Biochemist: How does a binder grip helices where charged side chains lie beside greasy ones, when covering a charge costs it its water? That is the problem at this site on a plasmid stabilization system protein from Desulfovibrionaceae.

The target: MQIRFSPESVEDLKCLYEFIAEHDMDAARATALNLKSAINRFADFPHIGHPLDDLVGVREFVFGRYVIRYMVKEGFVYVLRVWHGREDR

The starting nanobody: QVQLVESGGGVVQPGRSLRLSCAASGFTISDNFMGWYRQAPGKQRELVARIFSLLDVTNYADSVKGRFTISRDNSKNTMYLQMNSLKPEDTAVYYCAAEVYSGSSGRYEYWGQGTQVTVSS

Predicted complex (target, then binder):
Amino acid sequence: MQIRFSPESVEDLKCLYEFIAEHDMDAARATALNLKSAINRFADFPHIGHPLDDLVGVREFVFGRYVIRYMVKEGFVYVLRVWHGREDR
Amino acid sequence: QVQLVESGGGVVQPGRSLRLSCAASGFTISDNFMGWYRQAPGKQRELVARIFSLLDVTNYADSVKGRFTISRDNSKNTMYLQMNSLKPEDTAVYYCAAEVYSGSSGRYEYWGQGTQVTVSS
């Protein structure tokens, strides 16, 4: 199953990368790669995230301090947002 | 010392293909956001495609989805734009751009000189 990224999720990844890279370039790379690796598992396990009661067809997966919001569409997983957990509180 | 050099533009008939190249020097493309932009005469420059090379994550303008593919070859430090099924509306100067991070010096935006693509009968 393919994985596609919304424009908003690409911007979320850019902002997350930039925020960490200001202080630690190696940590920024590692975090980005680990997040992508976690997202890549949606291709094999599209229902691994928890469904949202108020948003039909939308799921969230928690990876460390990050929340990945996505949908399972016909033929692909569509990543909607990537947030740091504190921003949800 | 950062330099972006586009190549591969030309004049082609509608329905044909071109591949643009953007050779980068002075930084490693693997850690940076890069993209292709275009500007037709009398129009504003618009985003065509962008890539986060580290993750191979991409976006496309709606007008080019399914026809254009952005890619990169990290070993050649080069980004590409494969343009298939070209239309007269794709006629423009195509620019590559990069956002380069320089530690405490911050973020800098760099642009190539542009390469002309003309699609006409």

Structural biologist: The complexes are models, and every outcome is predicted from them rather than measured. Numbering is sequential along each chain, with no antibody scheme. Each variant alters the best design so far, and only improvements carry forward.

Biochemist: The binder's Asn59, in CDR2, rests against target Val10. Is N59I likely to reinforce the interaction?

Structural biologist: No, it is predicted to stay about the same. Isoleucine touches target Pro7 instead, perhaps trading one small contact for another.

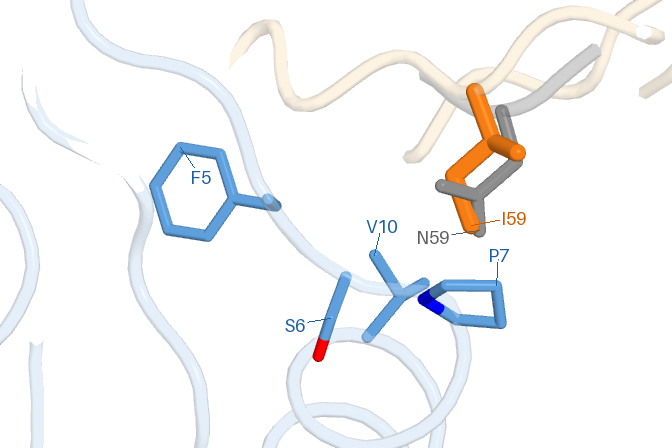
N59I near target Phe5, Pro7 and Val10, with the old side chain gray, the new one orange and target residues blue. Dashes in these pictures mark polar contacts in a single prediction; only those that persist from model to model count as bonds in the text.

Biochemist: Arg50 in CDR2 forms a salt bridge with target Glu11, close to the like charge of Lys14. How would you classify R50W?

Structural biologist: Predicted binding is greatly decreased, and no reliable pose emerges. Losing the charge pair and adding a bulky ring could both contribute.

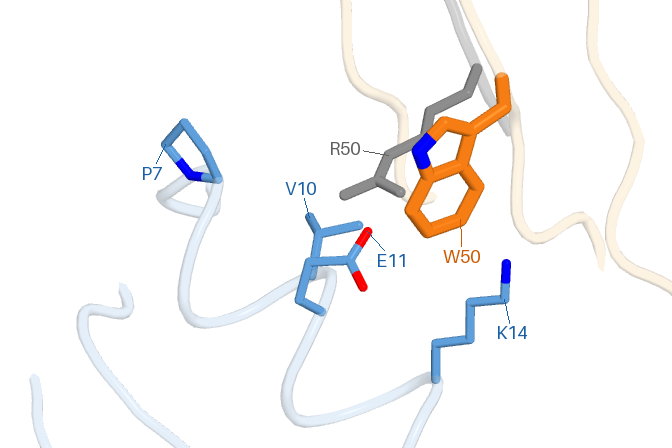
R50W beside target Pro7, Val10, Glu11 and Lys14.

Biochemist: In CDR3, Glu99 pairs with target Lys14 near Glu18, while Gly103 makes no lasting contact. Is binding lower or higher after E99D with G103P?

Structural biologist: Higher, by prediction, so both are kept. Asp99 retains the salt bridge and also presses against Lys14, while Pro103 finds no steady partner. The shorter acid may fit better, or proline may stiffen the loop, but their contributions cannot be separated.

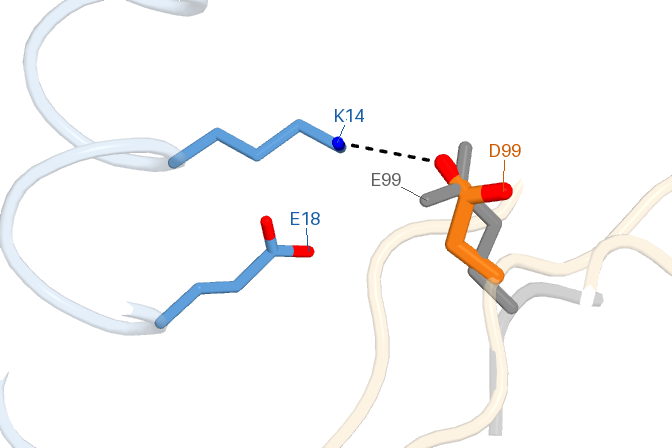
E99D with target Lys14 and Glu18.

Biochemist: Phe33 in CDR1 lies against target Val10 and Lys14. Imagine changing only that, with F33L. How would affinity compare?

Structural biologist: Predicted affinity is higher, and leucine stays. It keeps both contacts, while binder Phe52 gains target Leu13 and Lys14, and binder Asp31 gains Tyr17. Binder Asp99 loses its packing against Lys14. The smaller side chain probably lets its neighbours settle closer.

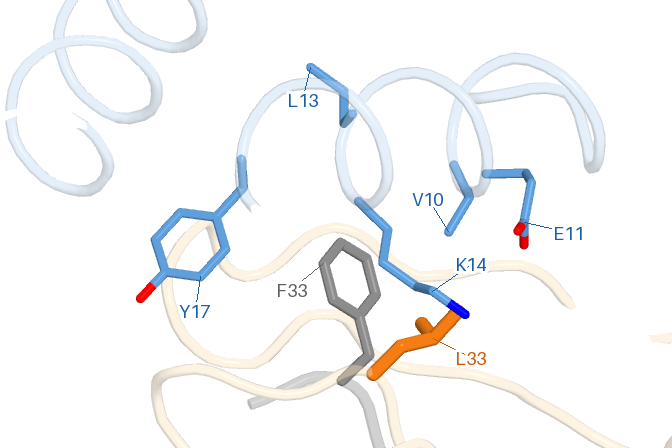
F33L among target Val10, Leu13, Lys14 and Tyr17.

Biochemist: Asn32 in CDR1 has no regular partner, and Val57 in CDR2 touches target Phe5, Leu13 and Lys36. Explain what N32S with V57I does.

Structural biologist: The pair leaves modelled binding essentially unchanged. Serine grazes target Lys14, and isoleucine keeps Phe5 and Lys36 but loses Leu13, apparently for no net gain.

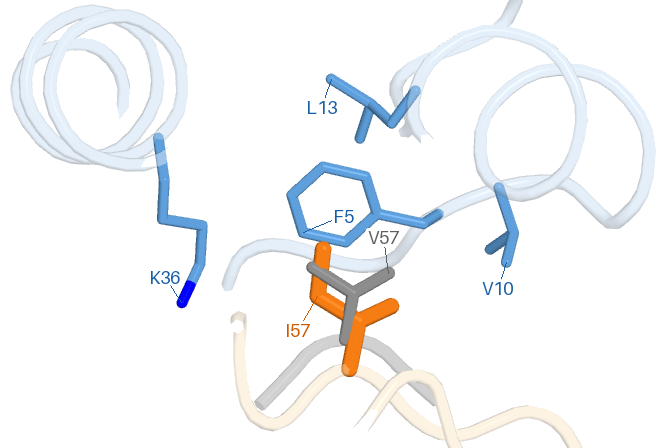
V57I with target Phe5, Val10, Leu13 and Lys36.

Biochemist: Val100 in CDR3 makes no consistent contact with the target. Is V100G likely to reinforce the interaction?

Structural biologist: Yes, that is the prediction, and glycine is kept. It only brushes target Glu18, but binder Tyr101 gains target Ala21, and binder Asp99 packs against Lys14 again, though near Glu18's like charge. Glycine's backbone freedom may help the loop seat itself.

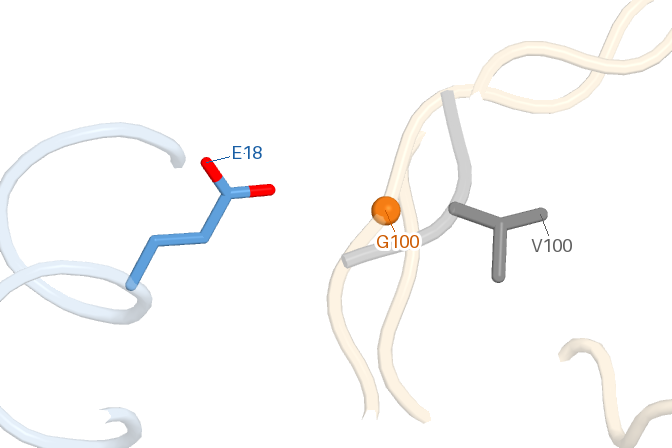
V100G beside target Glu18.

Biochemist: Leu54 in CDR2 nestles among target Tyr17, Arg29 and Leu33. Is binding increased, decreased or unchanged by L54W?

Structural biologist: Sharply decreased in the prediction, with no dependable placement of the binder. The indole is probably too large for that space.

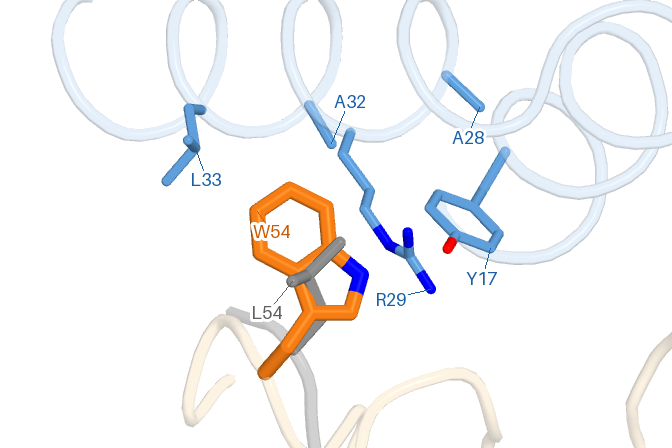
L54W among target Tyr17, Arg29, Ala32 and Leu33.

Biochemist: The binder's own Leu33 now leans on target Lys14. Is binding lower or higher after L33I?

Structural biologist: It is predicted to be lower. Isoleucine still touches Lys14, but binder Phe52 no longer does, although binder Asn59 gains target Val10. Branching next to the backbone may disturb the neighbouring packing.

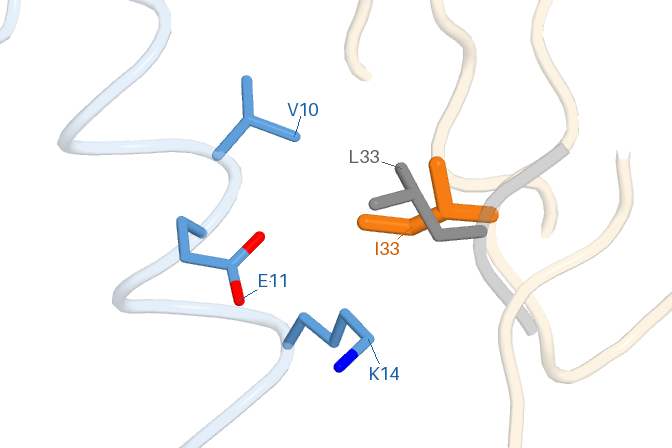
L33I near target Val10, Glu11 and Lys14.

Biochemist: Binder Asp99 packs and pairs with target Lys14, near Glu18. How would a variant differing only by D99P compare?

Structural biologist: Its expected affinity is far lower. Proline holds no steady contact, and binder Tyr101 and Pro103 lose target Ala21 and Met25 respectively. Besides removing the salt bridge, it probably bends the loop away.

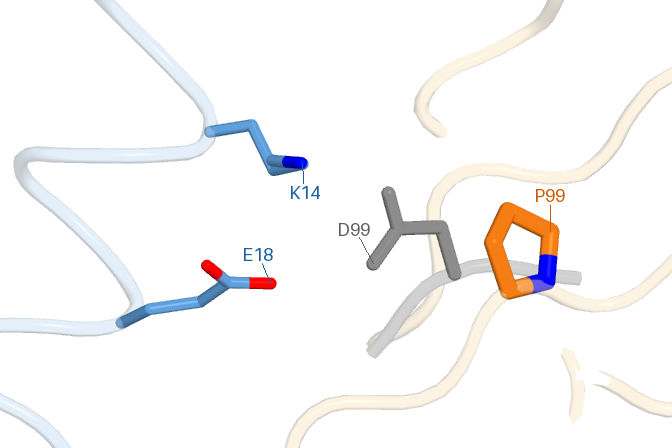
D99P with target Lys14 and Glu18.

Biochemist: Tyr101 in CDR3 lies along target Glu18, Ala21 and Glu22. What does Y101W do?

Structural biologist: It leaves predicted binding about the same, so tyrosine stays. Tryptophan keeps those contacts and reaches target Met25, suggesting room for a larger ring but little reward.

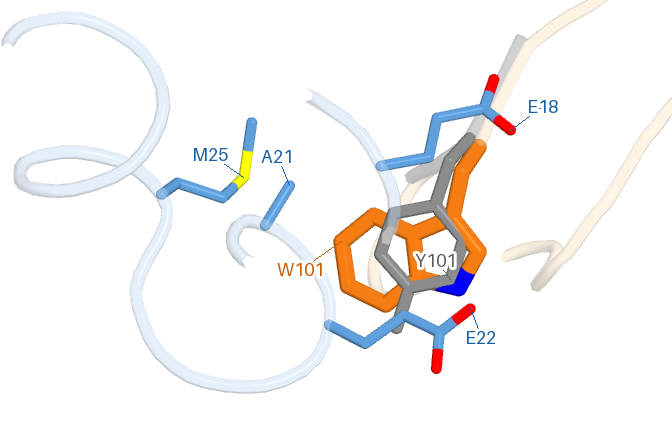
Y101W along target Glu18, Ala21, Glu22 and Met25.

Biochemist: Binder Val57 still meets target Phe5, Leu13 and Lys36. Is V57L likely to strengthen the interaction?

Structural biologist: No, it is expected to stay much as it is. Leucine exchanges target Leu13 for Val10 and keeps the others, so this patch seems to tolerate slightly larger aliphatic groups.

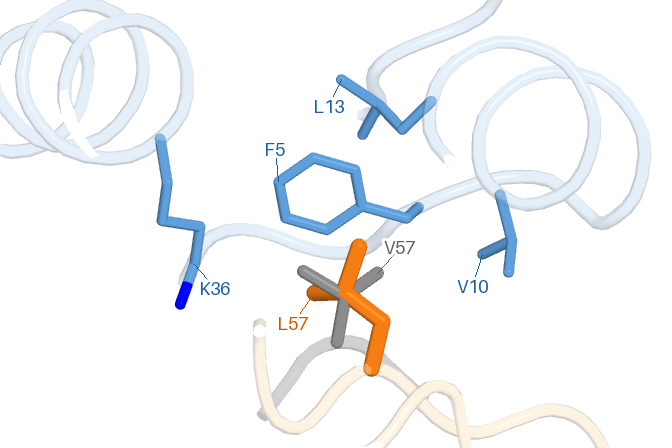
V57L among target Phe5, Val10, Leu13 and Lys36.

Biochemist: Arg107 in CDR3 forms salt bridges with target Glu18 and Glu22, near Lys14. How would you classify R107E?

Structural biologist: As a large decrease in computed binding. Glutamate finds no lasting partner, binder Tyr101 loses target Glu18 and Ala21, and binder Asp99 stops packing against Lys14. Repulsion from the target's acids plausibly displaces the loop.

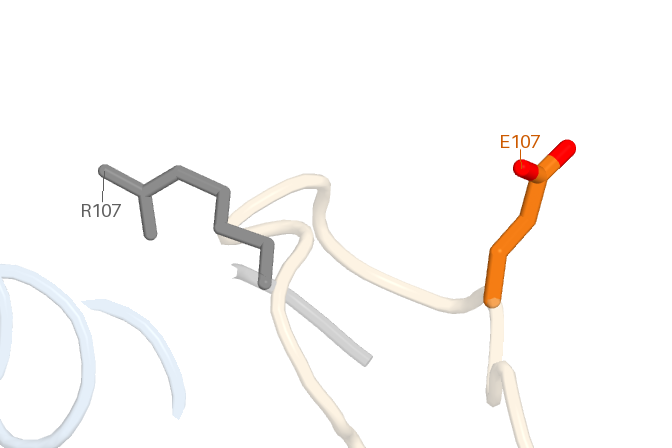
R107E, with the earlier binder laid onto the variant's pose.

Biochemist: Leu55 in CDR2 contacts target Leu13, Ala32, Leu33 and Lys36, with a backbone hydrogen bond to that lysine. Binder Val57 adjoins it, on Phe5, Leu13 and Lys36. Is binding lower or higher after L55R with V57E?

Structural biologist: Far lower, the model predicts. The binder adopts a different pose, where Arg55 pairs with target Glu22 and Glu57 just skims it. Burying charges in the original greasy patch is probably too costly, though neither replacement can be blamed alone.

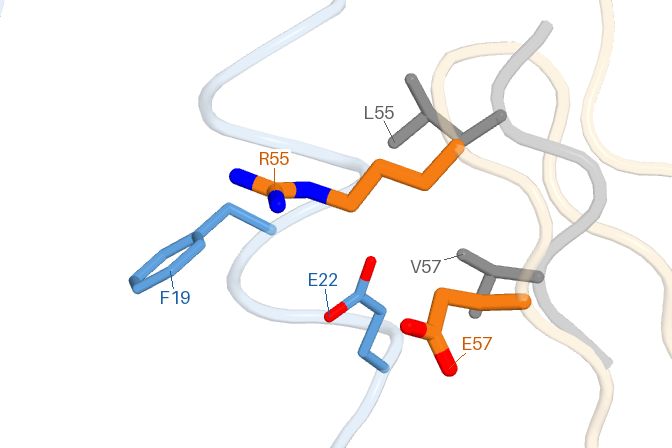
L55R and V57E near target Phe19 and Glu22, with the earlier binder laid onto the variant's pose.

Biochemist: Imagine only L55F, replacing that same leucine between target Leu13, Ala32, Leu33 and Lys36. How would affinity compare?

Structural biologist: Predicted affinity is much lower. The ring keeps target Leu13 and Ala32 and reaches Tyr17 and Leu35, but gives up Leu33, Lys36 and the hydrogen bond. Despite some new contacts elsewhere, binder Leu54 also loses target Arg29 and Leu33. Shape seems to matter as well as hydrophobicity.

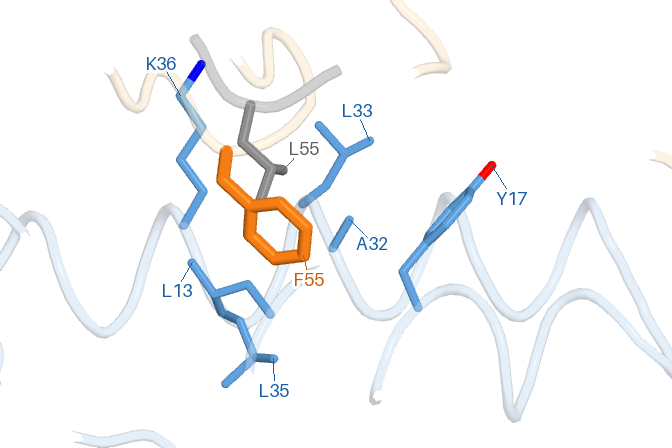
L55F among target Leu13, Tyr17, Ala32, Leu33, Leu35 and Lys36.

Biochemist: Binder Val57 covers target Phe5, Leu13 and Lys36, and binder Tyr101 covers Glu18, Ala21 and Glu22. Explain what V57Y with Y101F does.

Structural biologist: It severely impairs predicted binding, leaving no trustworthy pose. Tyrosine may crowd the space valine fills, but the hydroxyl lost at position 101 could also matter.

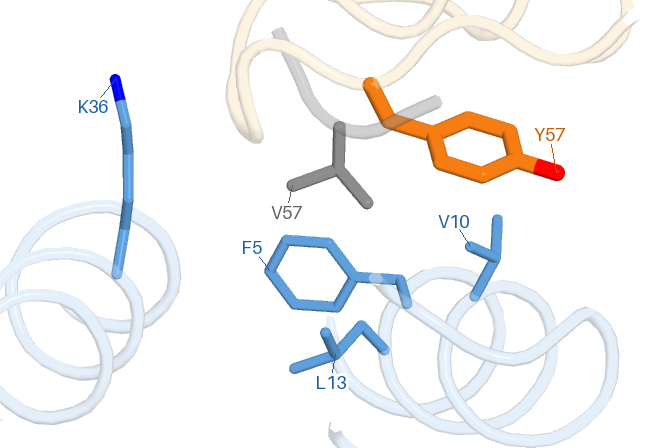
V57Y beside target Phe5, Val10, Leu13 and Lys36.

Biochemist: Is L55N likely to reinforce the interaction where binder Leu55 meets target Leu13, Ala32, Leu33 and Lys36?

Structural biologist: No, it is predicted to undermine it badly, and the binder's placement becomes uncertain. Asparagine is near leucine in size, but its amide would probably shed water without finding enough polar partners.

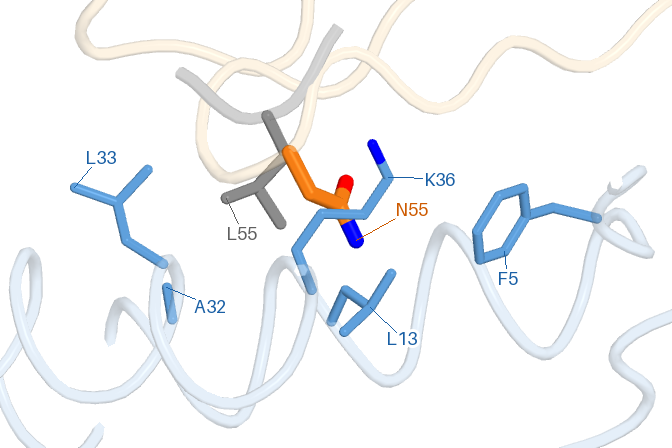
L55N near target Leu13, Ala32, Leu33 and Lys36, with the variant laid onto the earlier pose.

Biochemist: Binder Leu33 sits against target Lys14. How would you classify L33N?

Structural biologist: Computed binding is greatly decreased, with no convincing pose. This position probably needs a nonpolar surface against the hydrocarbon stem of the lysine.

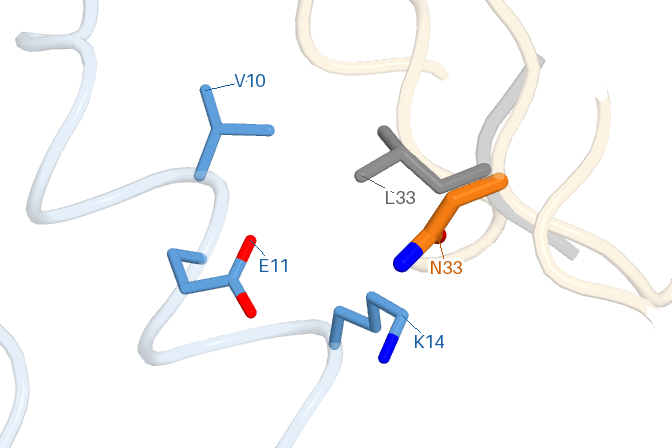
L33N near target Val10, Glu11 and Lys14, with the variant laid onto the earlier pose.

Biochemist: Binder Leu33 and Asp99 both touch target Lys14, the latter with a salt bridge. Is binding lower or higher when L33F and D99E restore the starting residues?

Structural biologist: Lower, by prediction. Both still touch Lys14, the salt bridge survives, and phenylalanine adds target Val10. But binder Phe52 loses target Leu13 and Lys14, and binder Asp31 loses Tyr17. That mirrors F33L and suggests the ring holds its neighbours off, although D99E may contribute.

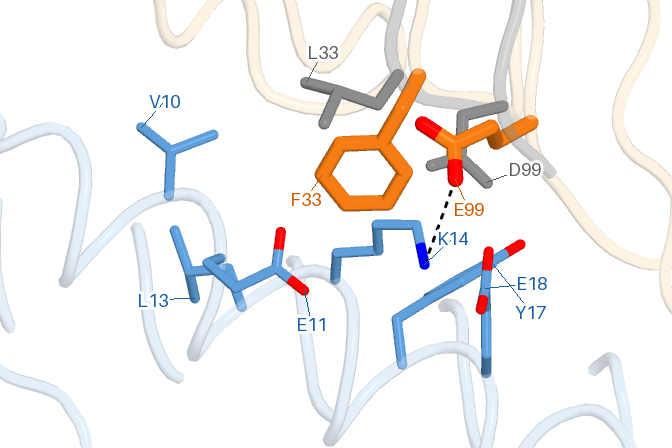
L33F and D99E with target Val10, Leu13, Lys14, Tyr17 and Glu18.

Biochemist: Binder Gly100 grazes target Glu18, and binder Pro103 now rests on Met25. How would a variant with G100V and P103R compare?

Structural biologist: Its expected affinity is lower. Valine has no steady contact, arginine hydrogen-bonds to the backbone of target Glu22, and binder Asp99 loses its packing against Lys14. This fits undoing glycine's benefit, but arginine's share is unknown.

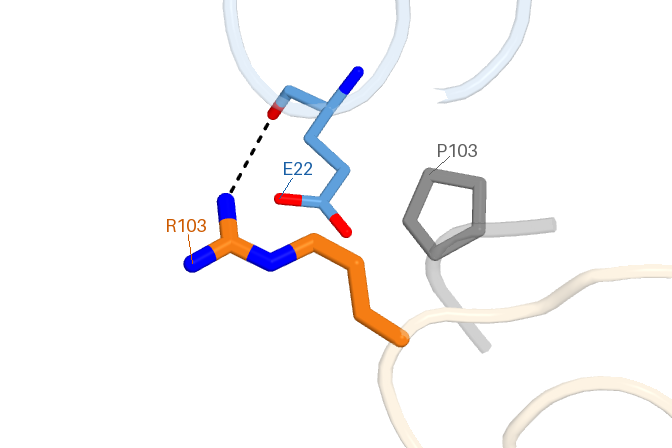
P103R beside target Glu22, with the earlier binder laid onto the variant's pose.

Biochemist: Which design is best overall?

Structural biologist: The one carrying F33L, E99D, V100G and G103P. It is predicted to bind far better than the start, with a confidently modelled interface.

Its sequence: QVQLVESGGGVVQPGRSLRLSCAASGFTISDNLMGWYRQAPGKQRELVARIFSLLDVTNYADSVKGRFTISRDNSKNTMYLQMNSLKPEDTAVYYCAADGYSPSSGRYEYWGQGTQVTVSS

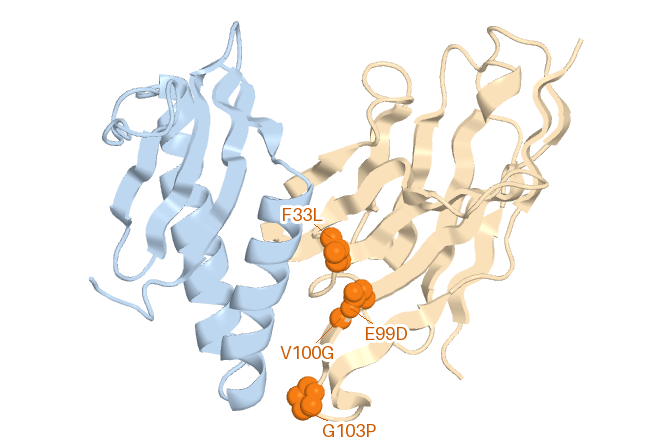
The final complex, with the target pale blue, the binder pale orange and side chains that differ from the start as orange spheres.

Biochemist: So what does this target want from a binder?

Structural biologist: The predictions favor a closely fitted hydrophobic CDR2, with Phe52, Leu54, Leu55 and a modest aliphatic residue at 57 covering the patch around target Leu13, Tyr17 and Leu33. Against target Lys14, they prefer leucine at binder position 33 to phenylalanine, isoleucine or asparagine.

Around that core they favor complementary charges: binder Arg50 for target Glu11, an acid at 99 for Lys14, and binder Arg107 for Glu18 and Glu22. Binder Asp31 also pairs with target Arg29, though no variant tests it. In CDR3 they favor glycine at 100 and accept tyrosine or tryptophan at 101. They argue against tryptophan at 50 or 54, aromatic or polar side chains at 55, proline at 99 and charge reversal at 107.